Mutating an antibody Fv against ribosomal protein bL27

Target, large ribosomal subunit protein bL27: MAHKKGQGASRNGRDSESKRLGLKVGAGQRVSTGSILVRQRGTKWHPAVNVGRGKDDTLFALVDGIVVMKKTDRTYVSVIPQA

Starting Fv: VH: QVQLQESGPGLVKPSETLSLTCTVSGGSISSGYYLWGWIRQPPGKGLEWIGSIFSSGITYYNPSLKSRVTISVDTSKNQFSLKMNSMTAADTAVYYCARPGEGIDDSGIRITLSGFAYWGQGTLVTVSS VL: QSALTQPPSVSGAPGQRVAISCTGSSANIGAFNDVHWYQQLPRTAPKLLIYGSDERPSGVPDRFSGSQSGTSASLVITGLQPEDEADYFCQSLDSSLKAWVFGTGTKVTVL

A model of the two together, with the target as the first chain:
């Protein structure tokens, strides 16, 4: 892909849209209560232990803790309480 | 089914310390990753979350009460407890212990259903001189 | 301490529809998009009625439904029955306080 149409500029004024979707944390990352873990359209990531799901399928931490992910036929996100 | 039951004194004098215990049966406090909660309700009024505890002893408190509340767990007795210092008439309430709901999804993964699904019967604590 | 705001009371005749509003803020309902609802019959412990804004636990009739938009949520009871006369509380997590917050409560009266 040779051409670059302003890749140095903000993403065409649409940066907030692209940056608002997707995984916001990694496995092993410490999060606080209320942290958004995933913004998604649909259920690419699924809530498991101590993770809540909003109507738009946003996943958020219910407690302070460490992010744990388990992949089976789908990916589950949990938060495990840690001191 | 998991069952919870509160026990402790129903009458506490002003400035004294309330101590309550929640006994869990039909399940183990050590199993799963639940935050076991204390919630209170003044007569005729709404609900107030006091705090929660994980089986490892990690606690979470309502900031408005944190300075005078201690929650502890004894996994060998399958119990968790509430201690609240400096009681006043405003602390007269029914005190509940509770646990979040759980489920197993289509893939056999344990999940938190959110919300408090299991409640004790409640115990009235009156603060009176 | 912040609470979610609910009307103090609503009423309806048997078979009718009632709706209970739950108004919060960007720190709670607006931040998490989840609201839980509890039914409390007189002199009993609260019962989880709706979780995750619109999910019903096993055993809760489908005449109870929840929804959420923006910083507010709603519980709707259709086909109102005499046994639905109770207090109803909403609940959400407040990320600023790092605390569960409950609504002020709504008494449903069946006429």
């Amino acid at each position: 892909m040779a051409h670059k149409k302003g890749q140095g500029a903000s993403r065409n004024g649409r940066d907030s849209e692209s940056k608002r979707l997707g995984l916001k944390v990694g496995a092993g990352q410490r999060v606080s209560t209320g942290s958004i873990l995933v913004r998604q359209r649909g259920t690419k990531w699924h809530p498991a232990v101590n993770v809540g799901r909003g109507k738009d399928d946003t996943l958020f931490a219910l407690v302070d803790g460490i992010v744990v992910m388990k992949k089976t036929d789908r990916t589950y996100v949990s938060v495990i309480p840690q001191a | 089914q998991v069952q919870l039951q509160e026990s402790g004194p129903g009458l506490v004098k002003p400035s004294e310390t309330l101590s309550l215990t929640c006994t869990v049966s039909g399940g183990s406090i050590s199993s799963g990753y639940y935050l076991w909660g204390w919630i209170r309700q003044p007569p005729g009024k709404g609900l107030e979350w006091i705090g929660s505890i994980f089986s490892s002893g990690i606690t979470y408190y309502n900031p408005s009460l944190k300075s005078r509340v201690t929650i502890s767990v004894d996994t060998s007795k399958n119990q968790f407890s509430l201690k609240m210092n400096s009681m006043t008439a405003a602390d007269t309430a029914v005190y509940y212990c509770a646990r979040p709901g759980e489920g197993i999804d289509d893939s056999g993964i344990r999940i938190t259903l959110s919300g408090f699904a299991y409640w004790g019967q409640g115990t009235l604590v009156t603060v009176s001189s | 301490q912040s609470a979610l705001t609910q009307p103090p009371s609503v009423s309806g005749a048997p078979g009718q529809r009632v709706a209970i509003s739950c108004t919060g803020s960007s720190a709670n309902i607006g931040a998490f998009n989840d609201v839980h609802w509890y039914q409390q019959l007189p002199r009993t412990a609260p019962k989880l009625l709706i979780y995750g804004s619109d999910e019903r636990p096993s055993g809760v009739p489908d005449r109870f439904s929840g929804s959420q938009s923006g910083t507010s949520a709603s519980l709707v009871i259709t086909g109102l029955q005499p046994e639905d006369e109770a207090d109803y509380f909403c609940q959400s997590l407040d990320s600023s306080l790092k605390a569960w917050v409950f609504g002020t409560g709504t008494k449903v009266t069946v006429l």

Binder residues carry HC (heavy chain) or LC (light chain), and unprefixed residues are the target's. Numbering is sequential along each chain. All structures and binding changes here are computed, not measured.

The site spans several strands and loops. At the start, HC CDR1 and CDR2 cover a largely nonpolar patch around Val49, Val63, Ile80 and Pro81, while HC CDR3 reaches Ala48, Asp73 and Tyr76. The LC meets Thr33, Arg53, Phe60, Leu62 and Asp64. Each round mutates the best design so far, called the parent.

1. A quick pass on HC p.Tyr33Ser with HC p.Arg110His predicts weaker binding. HC Tyr33 rests on Val49 and Ile80 and makes a backbone hydrogen bond to Asn50, whereas HC Arg110 only grazes Ala48 and Val49. The variant cannot be placed reliably, so its contacts are unknown. Losing the ring is a plausible cause, and the starting design remains the parent.

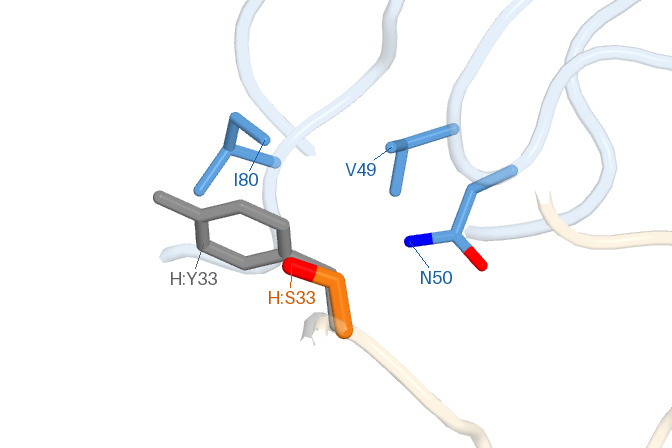
HC p.Tyr33Ser, overlaid on the parent's pose near Val49, Asn50 and Ile80, with the old side chain gray, the new one orange and target residues blue. Each close-up shows one of several predicted models, with close polar atoms joined by dashes; the text counts only contacts that most of the models share.

2. Model output for LC p.Phe32Tyr with LC p.Asn33Gly shows greatly improved binding. LC Tyr32 keeps the old ring's contact with Phe60, and now also lies against Gly34 and hydrogen-bonds to its backbone. LC position 33 only brushes Gly54 and Lys55, before and after. The added hydroxyl offers a likely explanation, though glycine may also help the loop settle. Both mutations carry forward.

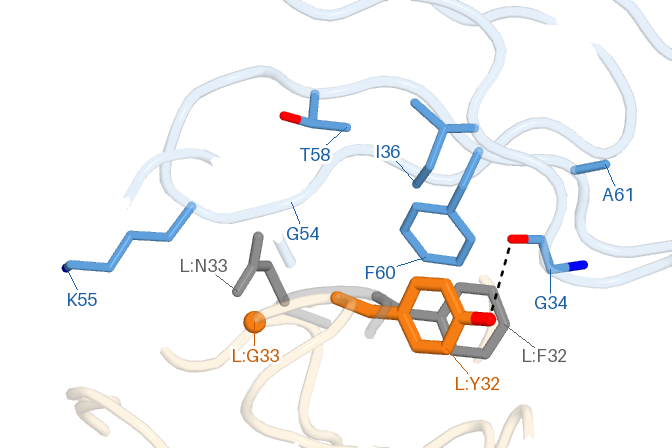
LC p.Phe32Tyr and LC p.Asn33Gly near Gly34, Gly54, Lys55 and Phe60.

3. HC p.Ser114Asn with LC p.Gly30Gln likely makes a looser binder than the parent. HC Asn114 presses on Leu62, which the serine hardly reaches, and LC position 30 has no lasting contact either way. Elsewhere, HC Phe54 gains contacts, but HC Tyr33 loses its bond to Asn50 and HC Thr112 leaves Val49. That shift may cost more than it adds. The parent stays.

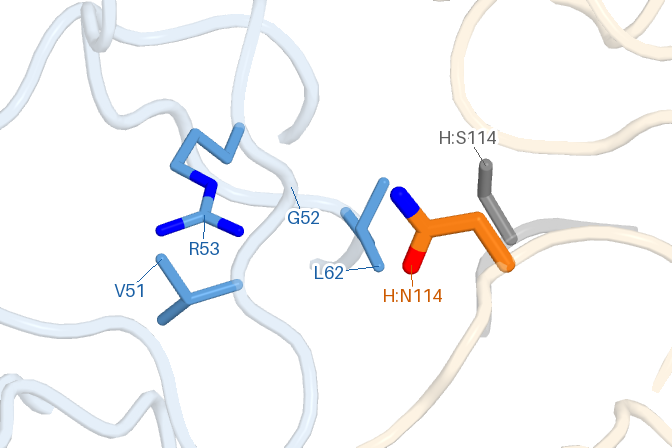
HC p.Ser114Asn beside Val51, Gly52, Arg53 and Leu62.

4. On a quick pass, HC p.Leu35Met with LC p.Leu93Ile is predicted to hurt binding. HC Leu35 sits against Val63, which methionine only skims. LC Ile93 keeps Thr33 but gives up Phe60, and LC Trp100 loses Leu62. Both replacements are hydrophobic, so shape probably matters here. Neither is kept.

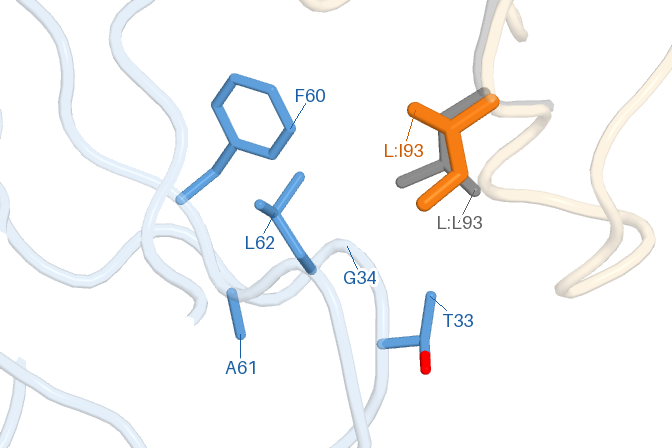
LC p.Leu93Ile near Thr33, Phe60 and Leu62.

5. The model reports improved binding for LC p.Asp34Tyr with LC p.Lys98Arg. LC Asp34 contacts only Phe60, while tyrosine spreads over Gly52, Arg53, Phe60 and Leu62. A ring should suit that mostly nonpolar surface better than a carboxylate. LC Arg98 forms a salt bridge with Asp64, where the parent's lysine has no stable partner, and LC Glu55 pairs with Arg53. Either mutation could contribute, and the pair becomes the parent.

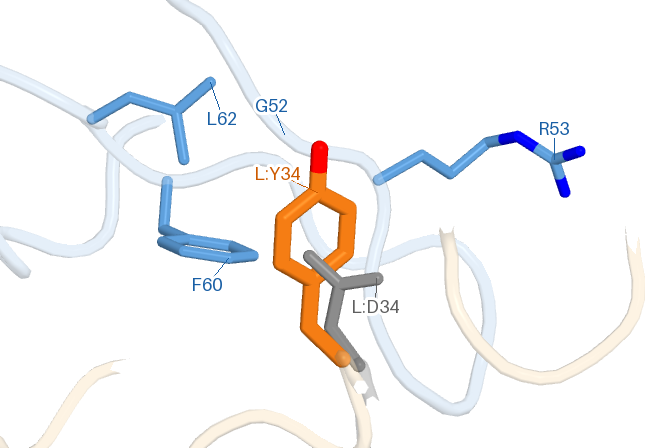
LC p.Asp34Tyr against Gly52, Arg53, Phe60 and Leu62.

6. HC p.Arg110Pro with LC p.Tyr32Asp is expected to bind far more loosely. No dependable pose emerges. HC Arg110 has just a glancing contact with Ala48, but LC Tyr32 covers Gly34 and Phe60 and bonds to the Gly34 and Lys55 backbones. Aspartate probably cannot replace that ring, and proline may distort HC CDR3. Both are dropped.

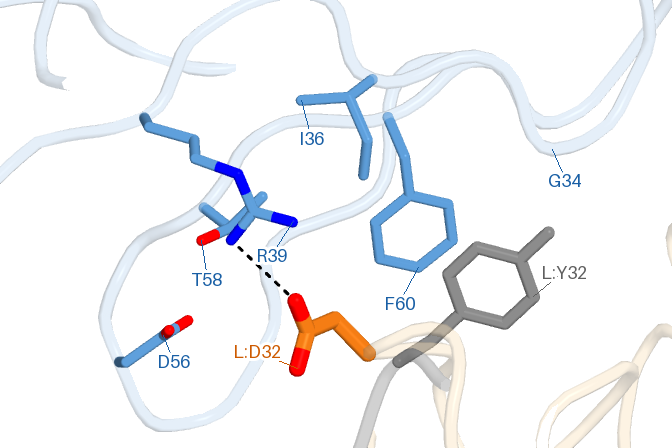
LC p.Tyr32Asp near Gly34, Ile36, Asp56 and Phe60.

7. A quick prediction for HC p.Ile58Phe with LC p.Tyr34Ser suggests they hurt binding. HC position 58 trades Pro81, Gln82 and Ala83 for Asp64. LC Ser34 retains only Phe60 from the tyrosine's broad footprint, and LC CDR1 rearranges its bonds to Lys55. The smaller footprint may explain the loss. The parent is unchanged.

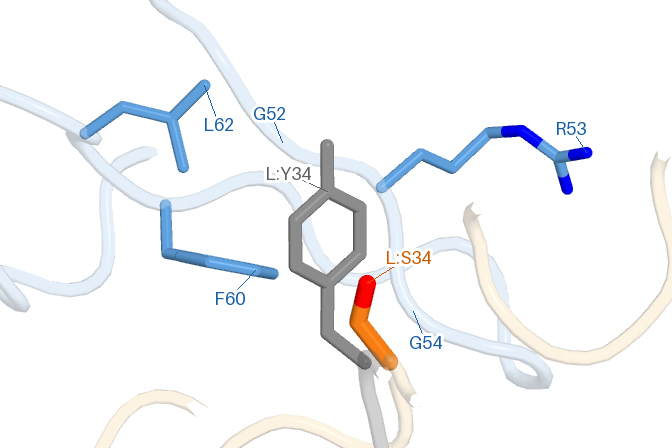
LC p.Tyr34Ser near Gly52, Arg53, Phe60 and Leu62.

8. Modelling HC p.Thr112Gln with LC p.Leu93Phe gives impaired binding. HC Gln112 still meets Val49 but lacks the threonine's backbone-to-backbone hydrogen bond with Ala48. LC Phe93 keeps Thr33 and loses Phe60, just as isoleucine does, so extra bulk apparently buys no reach. Neither advances.

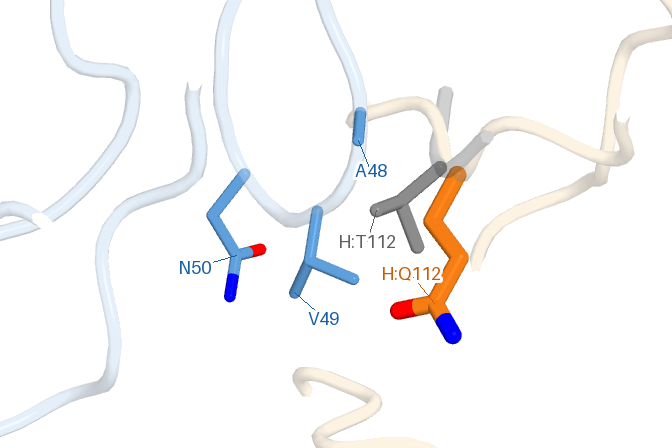
HC p.Thr112Gln beside Ala48, Val49 and Asn50.

9. HC p.Tyr33Phe with LC p.Arg98Gly likely loosens binding in the model. HC Phe33 preserves the Val49, Ile80 and Asn50 contacts but no longer reaches Pro81. LC Gly98 has no side chain to pair with Asp64. Either loss could matter, and the parent stays.

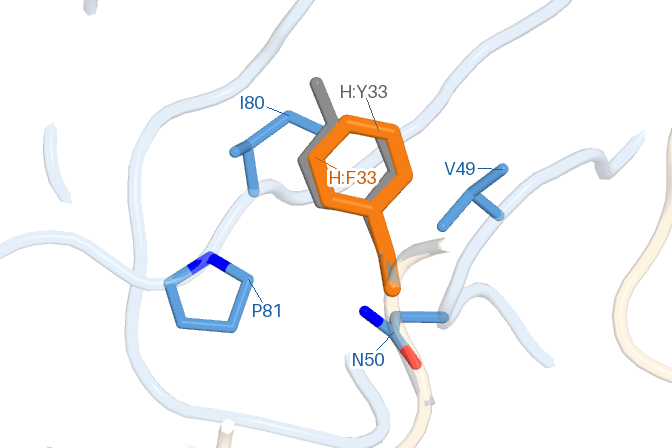
HC p.Tyr33Phe near Val49, Asn50, Ile80 and Pro81.

10. At a quick pass, HC p.Phe54Leu with LC p.Tyr34Leu seems to hurt predicted binding badly. HC Leu54 still contacts Pro81. LC Leu34, like serine, holds only Phe60 and comes with the same rearrangement around Lys55, while HC Ile111 leaves Ala48. Hydrophobicity alone seems a poor substitute for the tyrosine's broad face, though the lost HC ring may count too. Both are discarded.

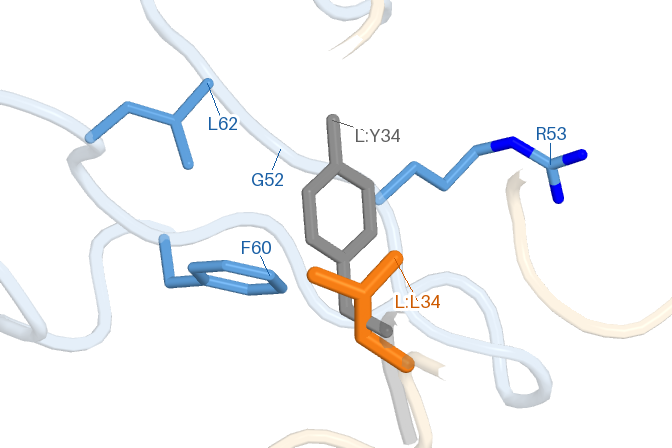
LC p.Tyr34Leu near Gly52, Arg53, Phe60 and Leu62.

11. Model output for HC p.Ile58Phe with HC p.Leu113Gln indicates improved binding. HC Phe58 keeps Gln82 and adds Asp64, leaving Pro81 and Ala83, and HC Ser56 picks up Ala83. HC Gln113 just brushes Leu62, where leucine has no consistent contact. These exchanges don't clearly explain the gain, but it does point to LC Ser34 as the likelier problem in round 7. This pair joins the parent.

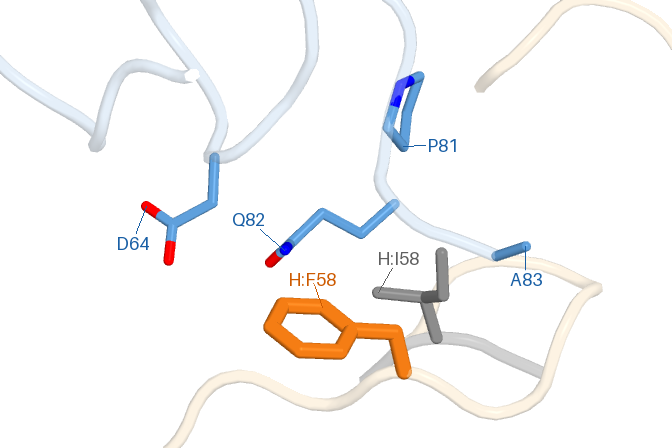
HC p.Ile58Phe near Asp64, Pro81, Gln82 and Ala83.

12. HC p.Asp105Asn with LC p.Tyr32Gly likely makes a much looser binder, by this calculation. HC Asp105 forms a salt bridge with Arg74 and both contacts and hydrogen-bonds to Tyr76. Asparagine removes its charge, while glycine removes the LC ring from Gly34 and Phe60. The variant's placement is too uncertain to read new contacts, and it is dropped.

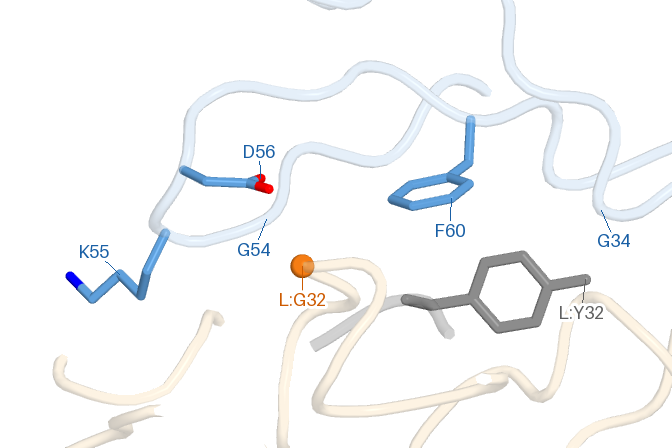
LC p.Tyr32Gly near Gly34, Lys55 and Phe60.

13. A quick pass on HC p.Asp105Leu with LC p.Tyr32Thr predicts a large drop in binding. HC Leu105 still leans on Tyr76 but can make neither the hydrogen bond nor the Arg74 salt bridge. LC Thr32 keeps Phe60 and the Lys55 backbone bond but loses Gly34. Both positions give something up, so the blame cannot be divided. The parent stands.

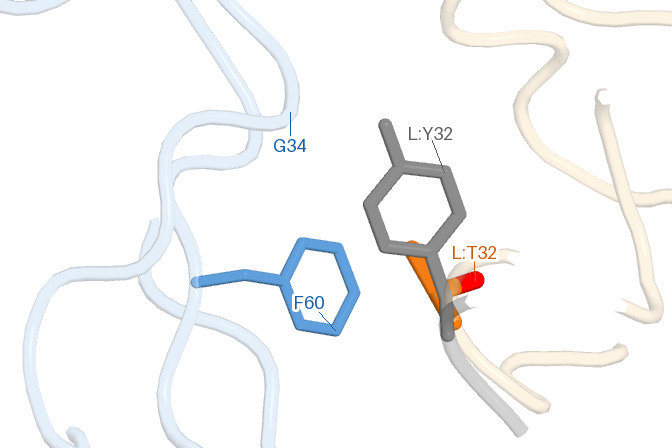
LC p.Tyr32Thr beside Gly34 and Phe60.

14. The model shows severely impaired binding for HC p.Ser114Arg with LC p.Tyr32Asn. HC Arg114 abandons Leu62, which the serine contacts in this parent. LC Asn32, like threonine, holds Phe60 and Lys55 but misses Gly34, suggesting that a short side chain cannot span the patch. HC Tyr33 also loses Asn50 and Pro81. Neither mutation is kept.

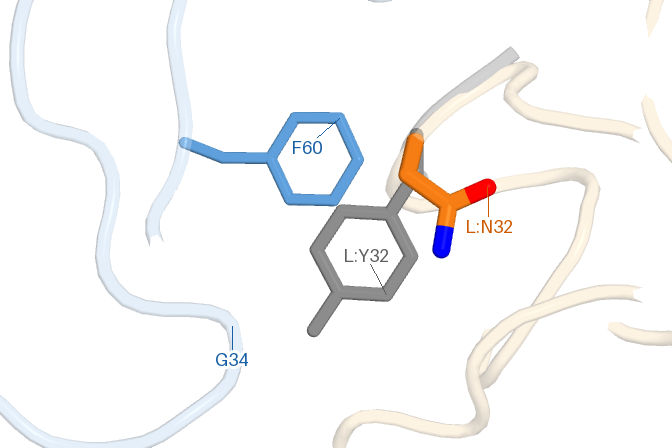
LC p.Tyr32Asn beside Gly34 and Phe60.

15. HC p.Phe54Tyr with HC p.Thr112Asn is predicted to bind neither tighter nor looser. Either ring at HC position 54 rests on Pro81. HC Asn112 keeps the Ala48 backbone bond that glutamine loses, bonds to Asn50 through its own backbone, and contacts Val49. The main interactions survive, which probably explains the tie, and the parent is retained.

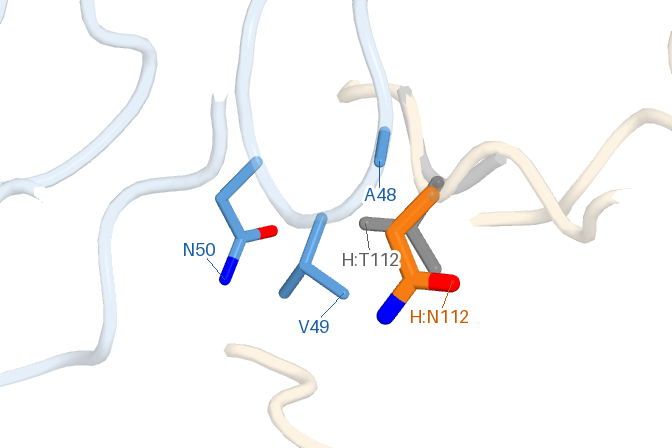
HC p.Thr112Asn beside Ala48, Val49 and Asn50.

The best design overall comes from round 11, with far better predicted binding than the start and a confidently modelled interface. It carries LC p.Phe32Tyr, LC p.Asn33Gly, LC p.Asp34Tyr, LC p.Lys98Arg, HC p.Ile58Phe and HC p.Leu113Gln.

Final Fv: VH: QVQLQESGPGLVKPSETLSLTCTVSGGSISSGYYLWGWIRQPPGKGLEWIGSIFSSGFTYYNPSLKSRVTISVDTSKNQFSLKMNSMTAADTAVYYCARPGEGIDDSGIRITQSGFAYWGQGTLVTVSS VL: QSALTQPPSVSGAPGQRVAISCTGSSANIGAYGYVHWYQQLPRTAPKLLIYGSDERPSGVPDRFSGSQSGTSASLVITGLQPEDEADYFCQSLDSSLRAWVFGTGTKVTVL

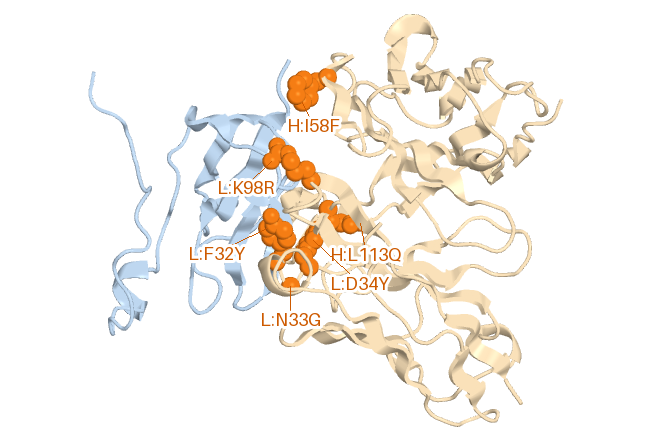
The final complex, with the target pale blue, the binder pale orange and side chains that differ from the start as orange spheres.

So what does this target want? Every mutation comes paired, so single-position preferences are inferences. The predictions most consistently favor tyrosines at LC 32 and LC 34, which share Phe60 and extend to Gly34 on one side and Gly52 and Leu62 on the other. On the HC, they favor Tyr33 over Val49, Ile80 and Pro81, a ring at position 54 on Pro81, and Leu35 against Val63. HC Phe58 is compatible with Asp64 and Gln82, and LC 93, by Thr33, fares best as leucine.

For polar contacts, the predictions favor an acid at HC 105 facing Arg74 and Tyr76, and threonine or asparagine at HC 112 to preserve the Ala48 backbone bond. LC Glu55 pairs with Arg53 in the final model, but the LC Arg98 salt bridge is absent there, so its value is less certain. The changes to avoid, on these predictions, are replacing either LC tyrosine with a smaller non-aromatic residue, neutralizing HC Asp105, and enlarging HC Ser114 beside Leu62.